Interviewer: The starting design is an 87-residue minibinder against immunity protein 35 of a polymorphic toxin system from Streptosporangiaceae.

The target is: MPATPMRAPDESAARHQRLVRLGLEVSRHRPARLIRRPNGQWALTVGTETVYCAGAEGVYAYVTHHGLILSPANDEGILHAATHLAGGFTR

The starting design is: MSEKERKKAIKEAMKFLNKALKLVKKALKKPSKEAVEEVHMFFKEGGDDKNARNMKLAMKIAGGNPKVALKLMAQFIEIHLGELDSQ

A model of the two together, with the target as the first chain:
Amino acid sequence: MPATPMRAPDESAARHQRLVRLGLEVSRHRPARLIRRPNGQWALTVGTETVYCAGAEGVYAYVTHHGLILSPANDEGILHAATHLAGGFTR
Amino acid sequence: MSEKERKKAIKEAMKFLNKALKLVKKALKKPSKEAVEEVHMFFKEGGDDKNARNMKLAMKIAGGNPKVALKLMAQFIEIHLGELDSQ
């Protein structure tokens, strides 16, 4: 941990922002909806898939509600995860 | 599957995942590659091949850093528990 501990809202905001970015990319291809679960977790719904952003301390990943890790939640990973969620169609 | 059988299966899955979470949190007190392997084997011996693979993948994503990998794994488990609890 850094000398000044990162607050829990800061980590939640980081995960939320990464889901927003994924949702924007997926929306180019098919409907995607960002929702807030009752427990305060953000989730992205795309068809029958529900995706979360997991992580802390600058290292984040996209994971489905079935426990499938799609990718790291970085620029390259956003494209990979979005391709999966859009059904693999880019042509 | 009957409603009773479904609820029982969910409770058993949550019990297993809560045990896994305790092991990960224990490992986070002294992170090491050996602790990661212990978590991996817990999933593998419990028949949870997906999470066994996820533990290995978390290490790859974390660049080989056991502390970061274990933090990722804890979040994966917490997400899954939240999904099960909502059913």

How does it sit?

Designer: Every structure and outcome here is computed, not measured. The binder lays helices 3 and 4 against the target's strands and loops. From helix 3, Lys50 and Asn54 hydrogen-bond to the backbone of target His66 and Gly67 respectively, while Leu57 rests on target Ile69. Helix 4 runs from a salt bridge between its Lys71 and target Glu57, across target Val59, Ala54, Val63 and Tyr52, to another between its Glu83 and target Arg37.

Interviewer: Each step builds on the best design so far. Is N54Y tolerated without loss of affinity?

Designer: No, predicted affinity drops. Binder Asn54 bonds to the backbone of target Gly67 and leans on Ile69. With tyrosine there is no reliable placement of the binder, so I can only infer that the ring is too bulky here.

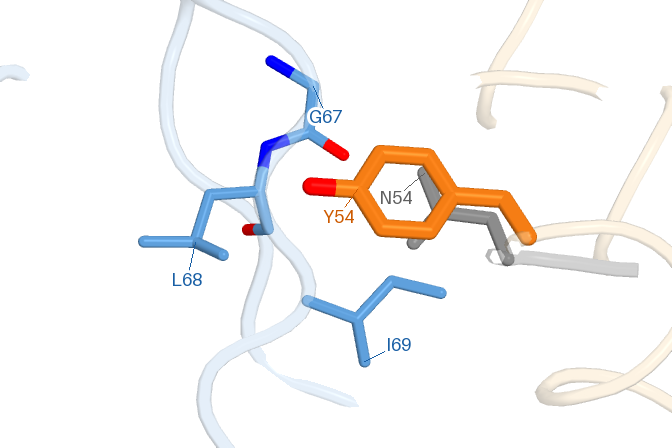
N54Y beside target Gly67, Leu68 and Ile69, with the old side chain gray, the new one orange and target residues blue. Only one of the repeated predictions is pictured each time, with dashes for its possible hydrogen bonds; some don't hold up in repeat predictions, and the text doesn't count them.

Interviewer: Would a variant with L57E and G64D be preferred?

Designer: No, neither design is predicted to bind better. Binder Glu57 rests on target Ile69 as leucine does, perhaps through its nonpolar stem. Binder position 64, in a loop, makes no consistent contact either way.

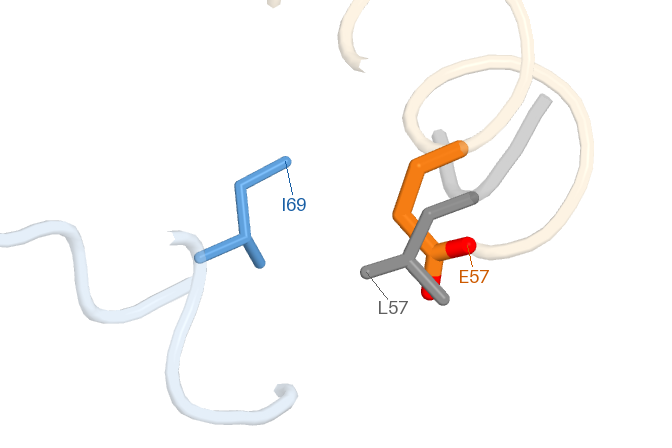
L57E beside target Ile69.

Interviewer: Are I79M and E83M together favourable or unfavourable for binding?

Designer: Strongly unfavourable, as modelled. Binder Ile79 and Glu83 both lie against target Tyr52, and the glutamate also hydrogen-bonds to it and pairs with target Arg37. Methionine cannot replace those polar links, but the variant's placement is uncertain and neither mutation can be blamed alone.

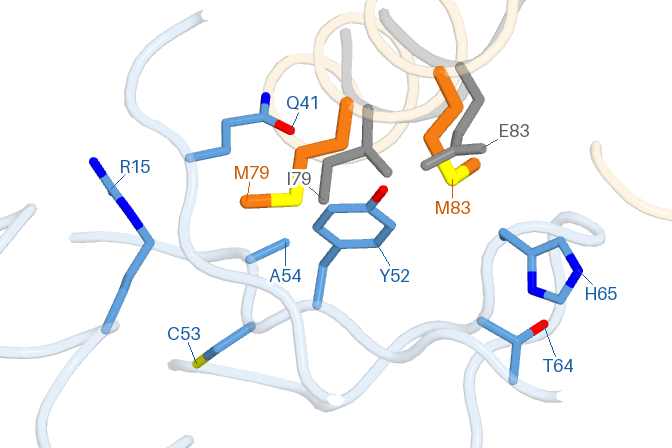
I79M and E83M near target Tyr52, Ala54 and His65.

Interviewer: Does affinity hold up with F76W?

Designer: No, it is predicted to fall. Binder Phe76, on helix 4, covers a nonpolar patch of target Ala54, Val63 and Ile69. Tryptophan yields no dependable complex, possibly because its larger ring doesn't fit that patch.

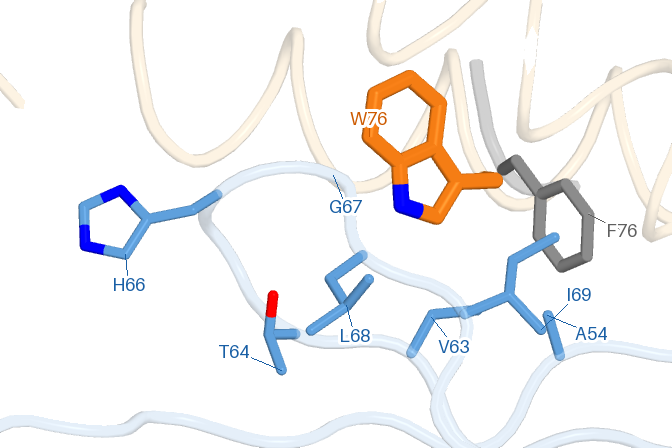
F76W near target Ala54, Val63 and Ile69.

Interviewer: Would K50H with I79E engage the target better?

Designer: No, the starting design is expected to bind far better, and the variant has no clear binding arrangement. Histidine may not reach the backbone of target His66 as binder Lys50 does, and glutamate puts a charge where binder Ile79 meets target Tyr52. Either could be responsible.

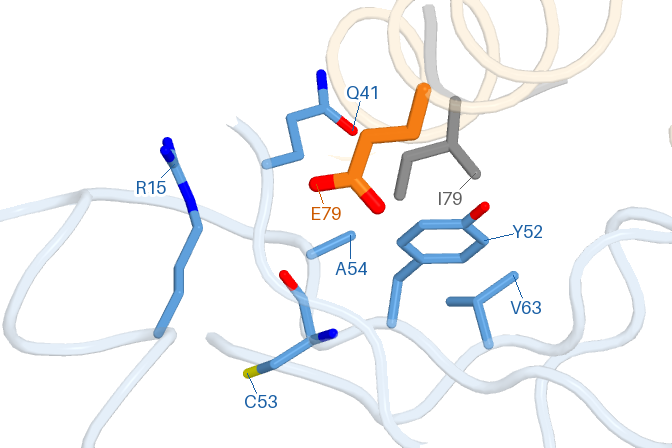
I79E near target Tyr52, Ala54 and Val63.

Interviewer: Is H80Y favourable or unfavourable?

Designer: Neither; it looks neutral in the prediction. Binder His80, on helix 4, only grazes target His65, whereas tyrosine lies against target His66. The added contact brings no evident benefit, so histidine stays.

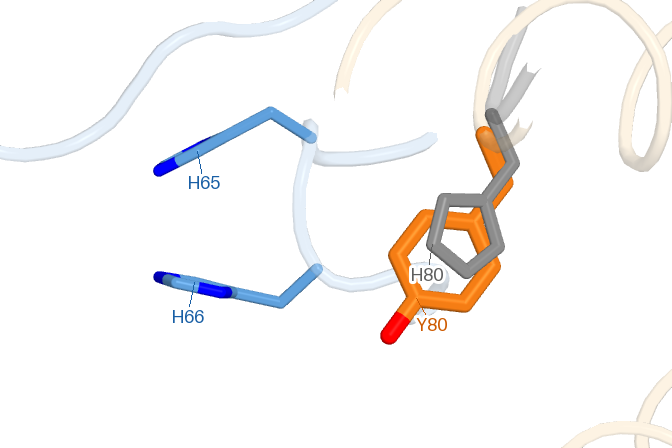
H80Y beside target His65 and His66.

Interviewer: Are K71A and F76Y tolerated together?

Designer: No, computed affinity is lower, and the binder's position becomes uncertain. Alanine cannot keep binder Lys71's salt bridge to target Glu57, and tyrosine adds a hydroxyl where binder Phe76 meets nonpolar side chains. Both are plausible costs, which this step cannot separate.

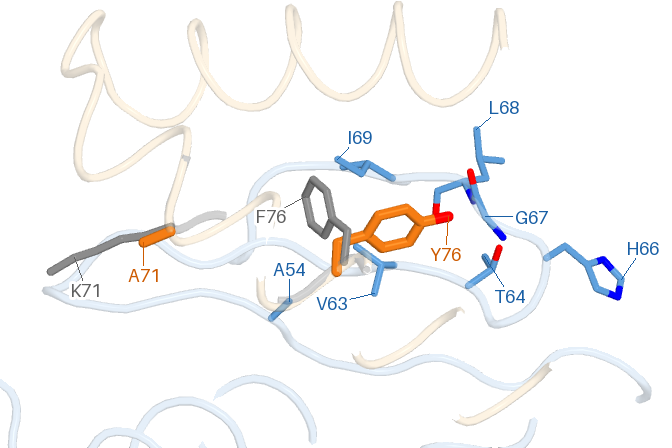
F76Y and K71A, with target Ala54, Val63 and Ile69.

Interviewer: Would Q75Y be preferred over the best design so far?

Designer: No, the starting design binds better in the prediction. Binder Gln75 lies on target Ala54 and Gly55, close to the strand's backbone. A rigid ring may be hard to fit there, though there is no trustworthy complex to confirm it.

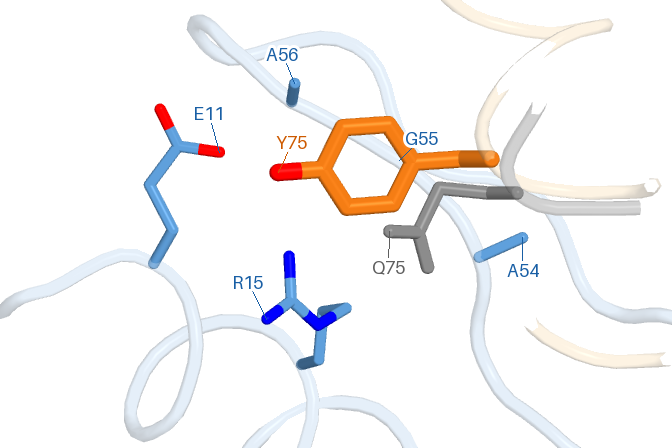
Q75Y near target Ala54, Gly55 and Ala56.

Interviewer: Does E83R help or hurt binding?

Designer: It hurts predicted binding. Binder Glu83 pairs with target Arg37, so arginine would replace an attraction with like charges. Repulsion is only an inference, since the variant cannot be placed reliably.

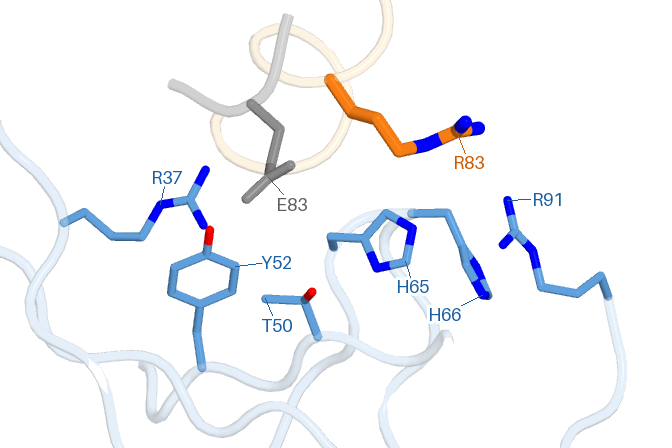
E83R near target Arg37, Tyr52 and His65.

Interviewer: Is L57F tolerated?

Designer: Yes, with predicted affinity about unchanged. Phenylalanine rests on target Ile69, as leucine and glutamate do, suggesting that this contact is undemanding about side-chain type. Leucine stays.

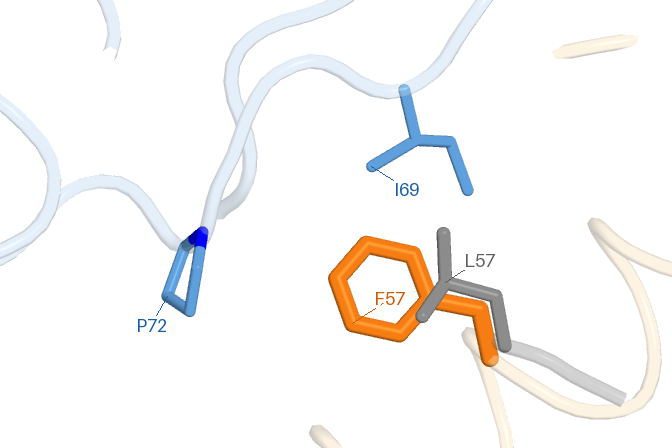
L57F beside target Ile69 and Pro72.

Interviewer: Would the L72M variant be preferred?

Designer: Yes, it is predicted to bind far better. Binder Leu72, on helix 4, touches target Ala54, whereas methionine reaches target Gly55, Val59, Tyr60 and Ala61. Its longer, unbranched chain probably follows the surface more closely. Binder Val68 also gains contact with target Glu57. L72M is carried forward into the best design so far.

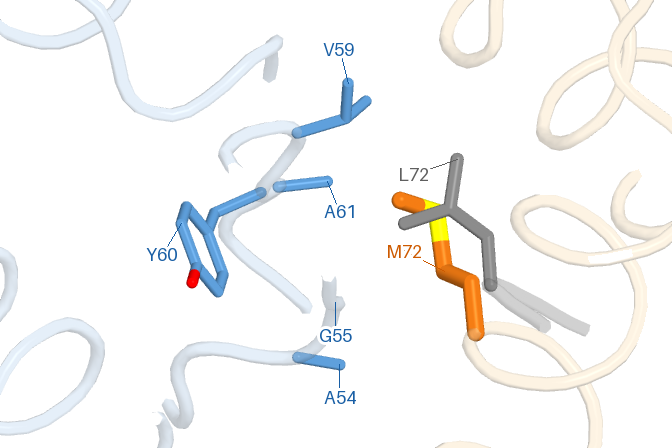
L72M among target Ala54, Gly55, Val59, Tyr60 and Ala61.

Interviewer: On that background, is N54V favourable or unfavourable?

Designer: Very unfavourable, by prediction. Valine's side chain cannot make asparagine's hydrogen bond, and it only brushes target Gly67 and Ile69. Binder Ile61 gains contact with target Ile69 while binder Phe76 leaves target Ala54, suggesting that the binder shifts without this anchor.

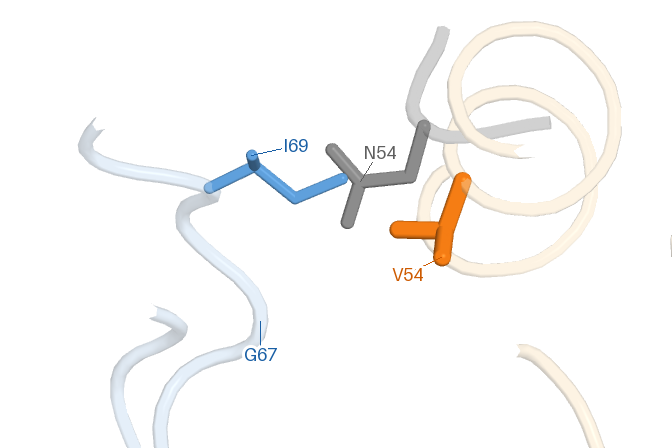
N54V beside target Gly67 and Ile69.

Interviewer: Can the binder take N54K without losing affinity?

Designer: No, modelled affinity declines. Lysine keeps the bond to the backbone of target Gly67, but lies against that glycine instead of Ile69. Binder Lys50 loses its hold on target His66 and Gly67, and binder Met72 loses target Ala61. The longer, charged chain may unsettle its neighbours.

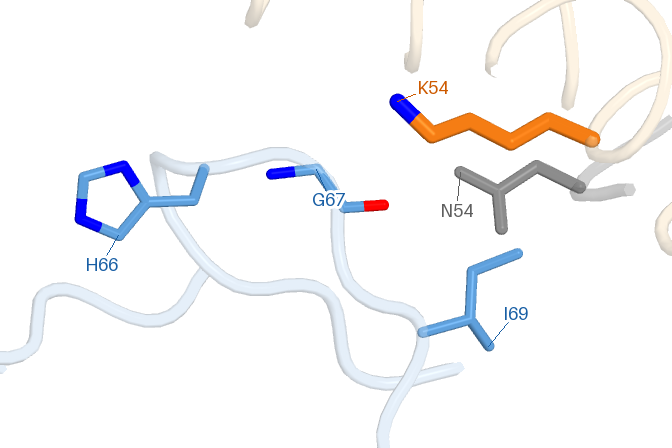
N54K beside target His66, Gly67 and Ile69.

Interviewer: Would N54S be preferred?

Designer: No, the best design so far is expected to bind much better. Serine also bonds to target Gly67, but lacks the contact with Ile69, and binder Lys50 again lets go of target His66 and Gly67. The hydrogen bond alone seems insufficient in this design.

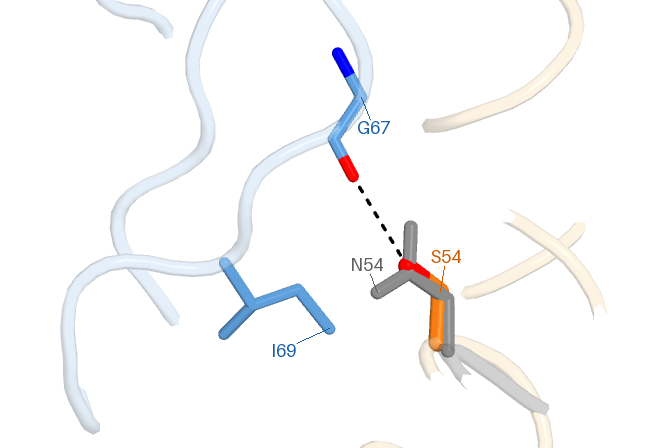
N54S beside target Gly67 and Ile69.

Interviewer: With binder Met72 present, is F76W favourable or unfavourable?

Designer: Strongly unfavourable in the prediction. Tryptophan keeps target Val63 but trades Ala54 and Ile69 for the target's His65, His66 and Gly67. The larger ring appears to spill off the nonpolar patch onto the more polar loop.

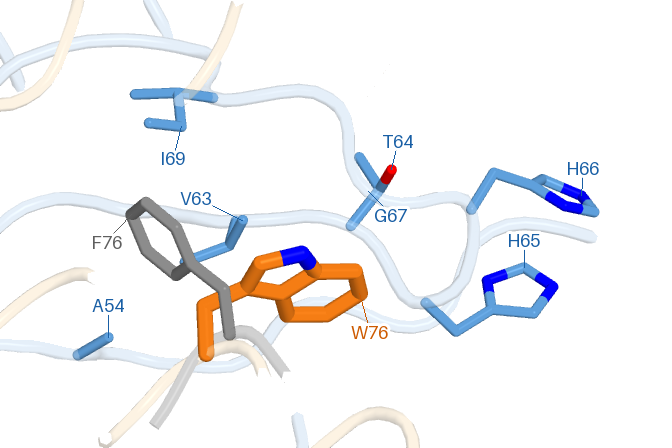
F76W near target Val63, His65, His66 and Gly67.

Interviewer: Is L57F tolerated together with V68A?

Designer: No, predicted affinity falls sharply. Binder Phe57 keeps target Ile69 and adds Ser71. Binder Val68 lies against target Glu57 and Val59, but alanine scarcely reaches the valine, and a salt bridge from binder Lys67 to target Glu57 disappears. The shortened side chain is the likelier cause, although L57F's neutral result comes from a design without L72M.

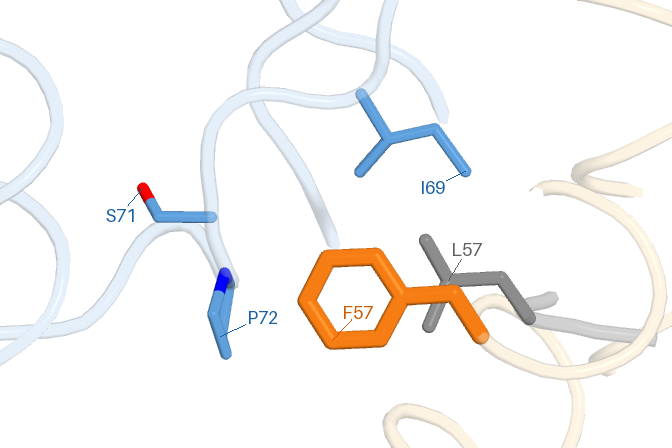
L57F beside target Ile69, Ser71 and Pro72.

Interviewer: Would V68I with E83Y be preferred?

Designer: Yes, the pair is predicted to bind better, and both are carried forward. Binder Ile68 keeps target Glu57 and Val59 with a larger nonpolar side chain. Binder Tyr83 gives up glutamate's links to target Arg37 and Tyr52 and lies against target His65 and His66. Better packing may outweigh those losses, but neither mutation can take the credit alone.

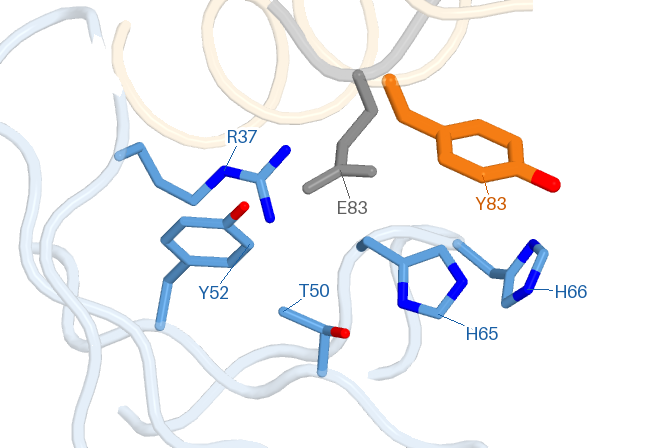
E83Y near target Arg37, Tyr52, His65 and His66.

Interviewer: Is F76V favourable or unfavourable?

Designer: Favourable for predicted binding, so it joins the best design so far. Valine keeps target Val63 and Ile69 and exchanges Ala54 for Gly67. Binder Lys50 now reaches target Leu68, binder Ile79 reaches target Val63, and binder Asn54 adds a hydrogen bond to the backbone of target Ile69. A smaller side chain may let both helices settle closer.

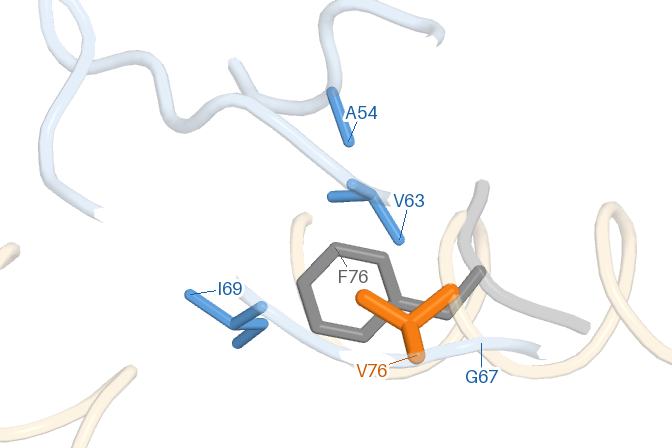
F76V among target Ala54, Val63, Gly67 and Ile69.

Interviewer: Is N54V tolerated in this design?

Designer: Yes, computed affinity is about the same, so asparagine stays. Valine loses the backbone hydrogen bonds but rests on target Ile69. Binder Lys50 loses contact with target Gly67, and binder Met72 with target Ala54. The contacts don't fully explain the tolerance; perhaps improved packing elsewhere makes those bonds less important.

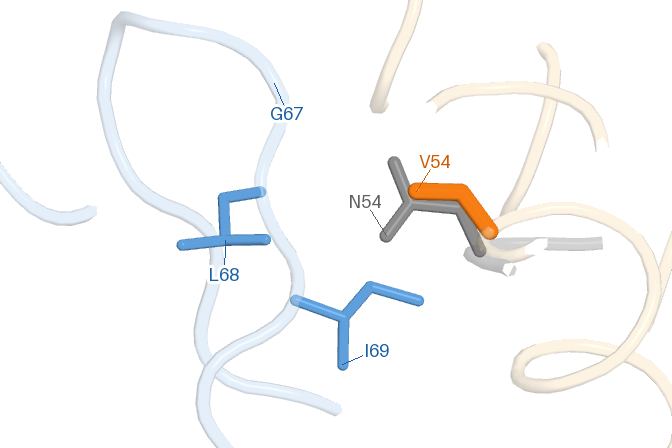
N54V beside target Gly67, Leu68 and Ile69.

Interviewer: Which design ranks best overall?

Designer: The one carrying V68I, L72M, F76V and E83Y. It is predicted to bind far better than the start, with a confidently modelled interface.

Its sequence is: MSEKERKKAIKEAMKFLNKALKLVKKALKKPSKEAVEEVHMFFKEGGDDKNARNMKLAMKIAGGNPKIALKMMAQVIEIHLGYLDSQ

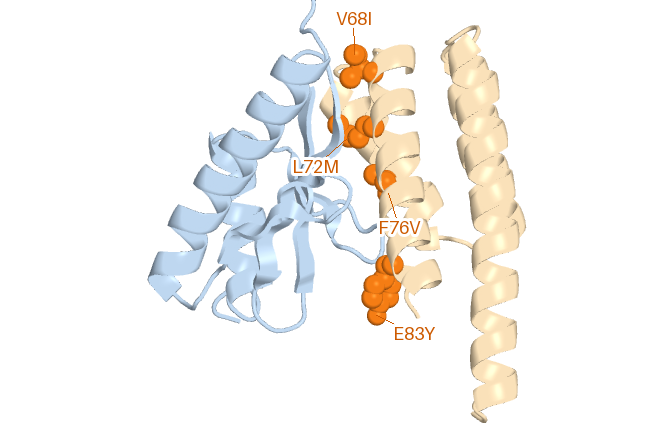
The whole final complex, with the target pale blue, the binder pale orange and side chains that differ from the start as orange spheres.

Interviewer: What does this target want from a binder?

Designer: The predictions favour closely fitted nonpolar side chains along binder helix 4: flexible methionine at 72, reaching target Val59, Tyr60 and Ala61, and compact valine at 76, over target Val63 and Ile69. They favour binder Ile68 and Tyr83 as a pair, and keeping Gln75 against target Ala54 and Gly55. Binder Lys71 supplies a salt bridge and Ile79 covers target Tyr52, though neither is changed in isolation.

On binder helix 3, they favour keeping the hydrogen-bond donors Lys50 and Asn54 against the target's loop backbone. Nothing tried beats asparagine, although valine matches it in the final design. Binder positions 57 and 80 look more permissive.

They argue against tryptophan at binder position 76, tyrosine at 75, arginine at 83, tyrosine, lysine or serine at 54, and probably alanine at 68. Across this surface, fit appears to matter more than bulk.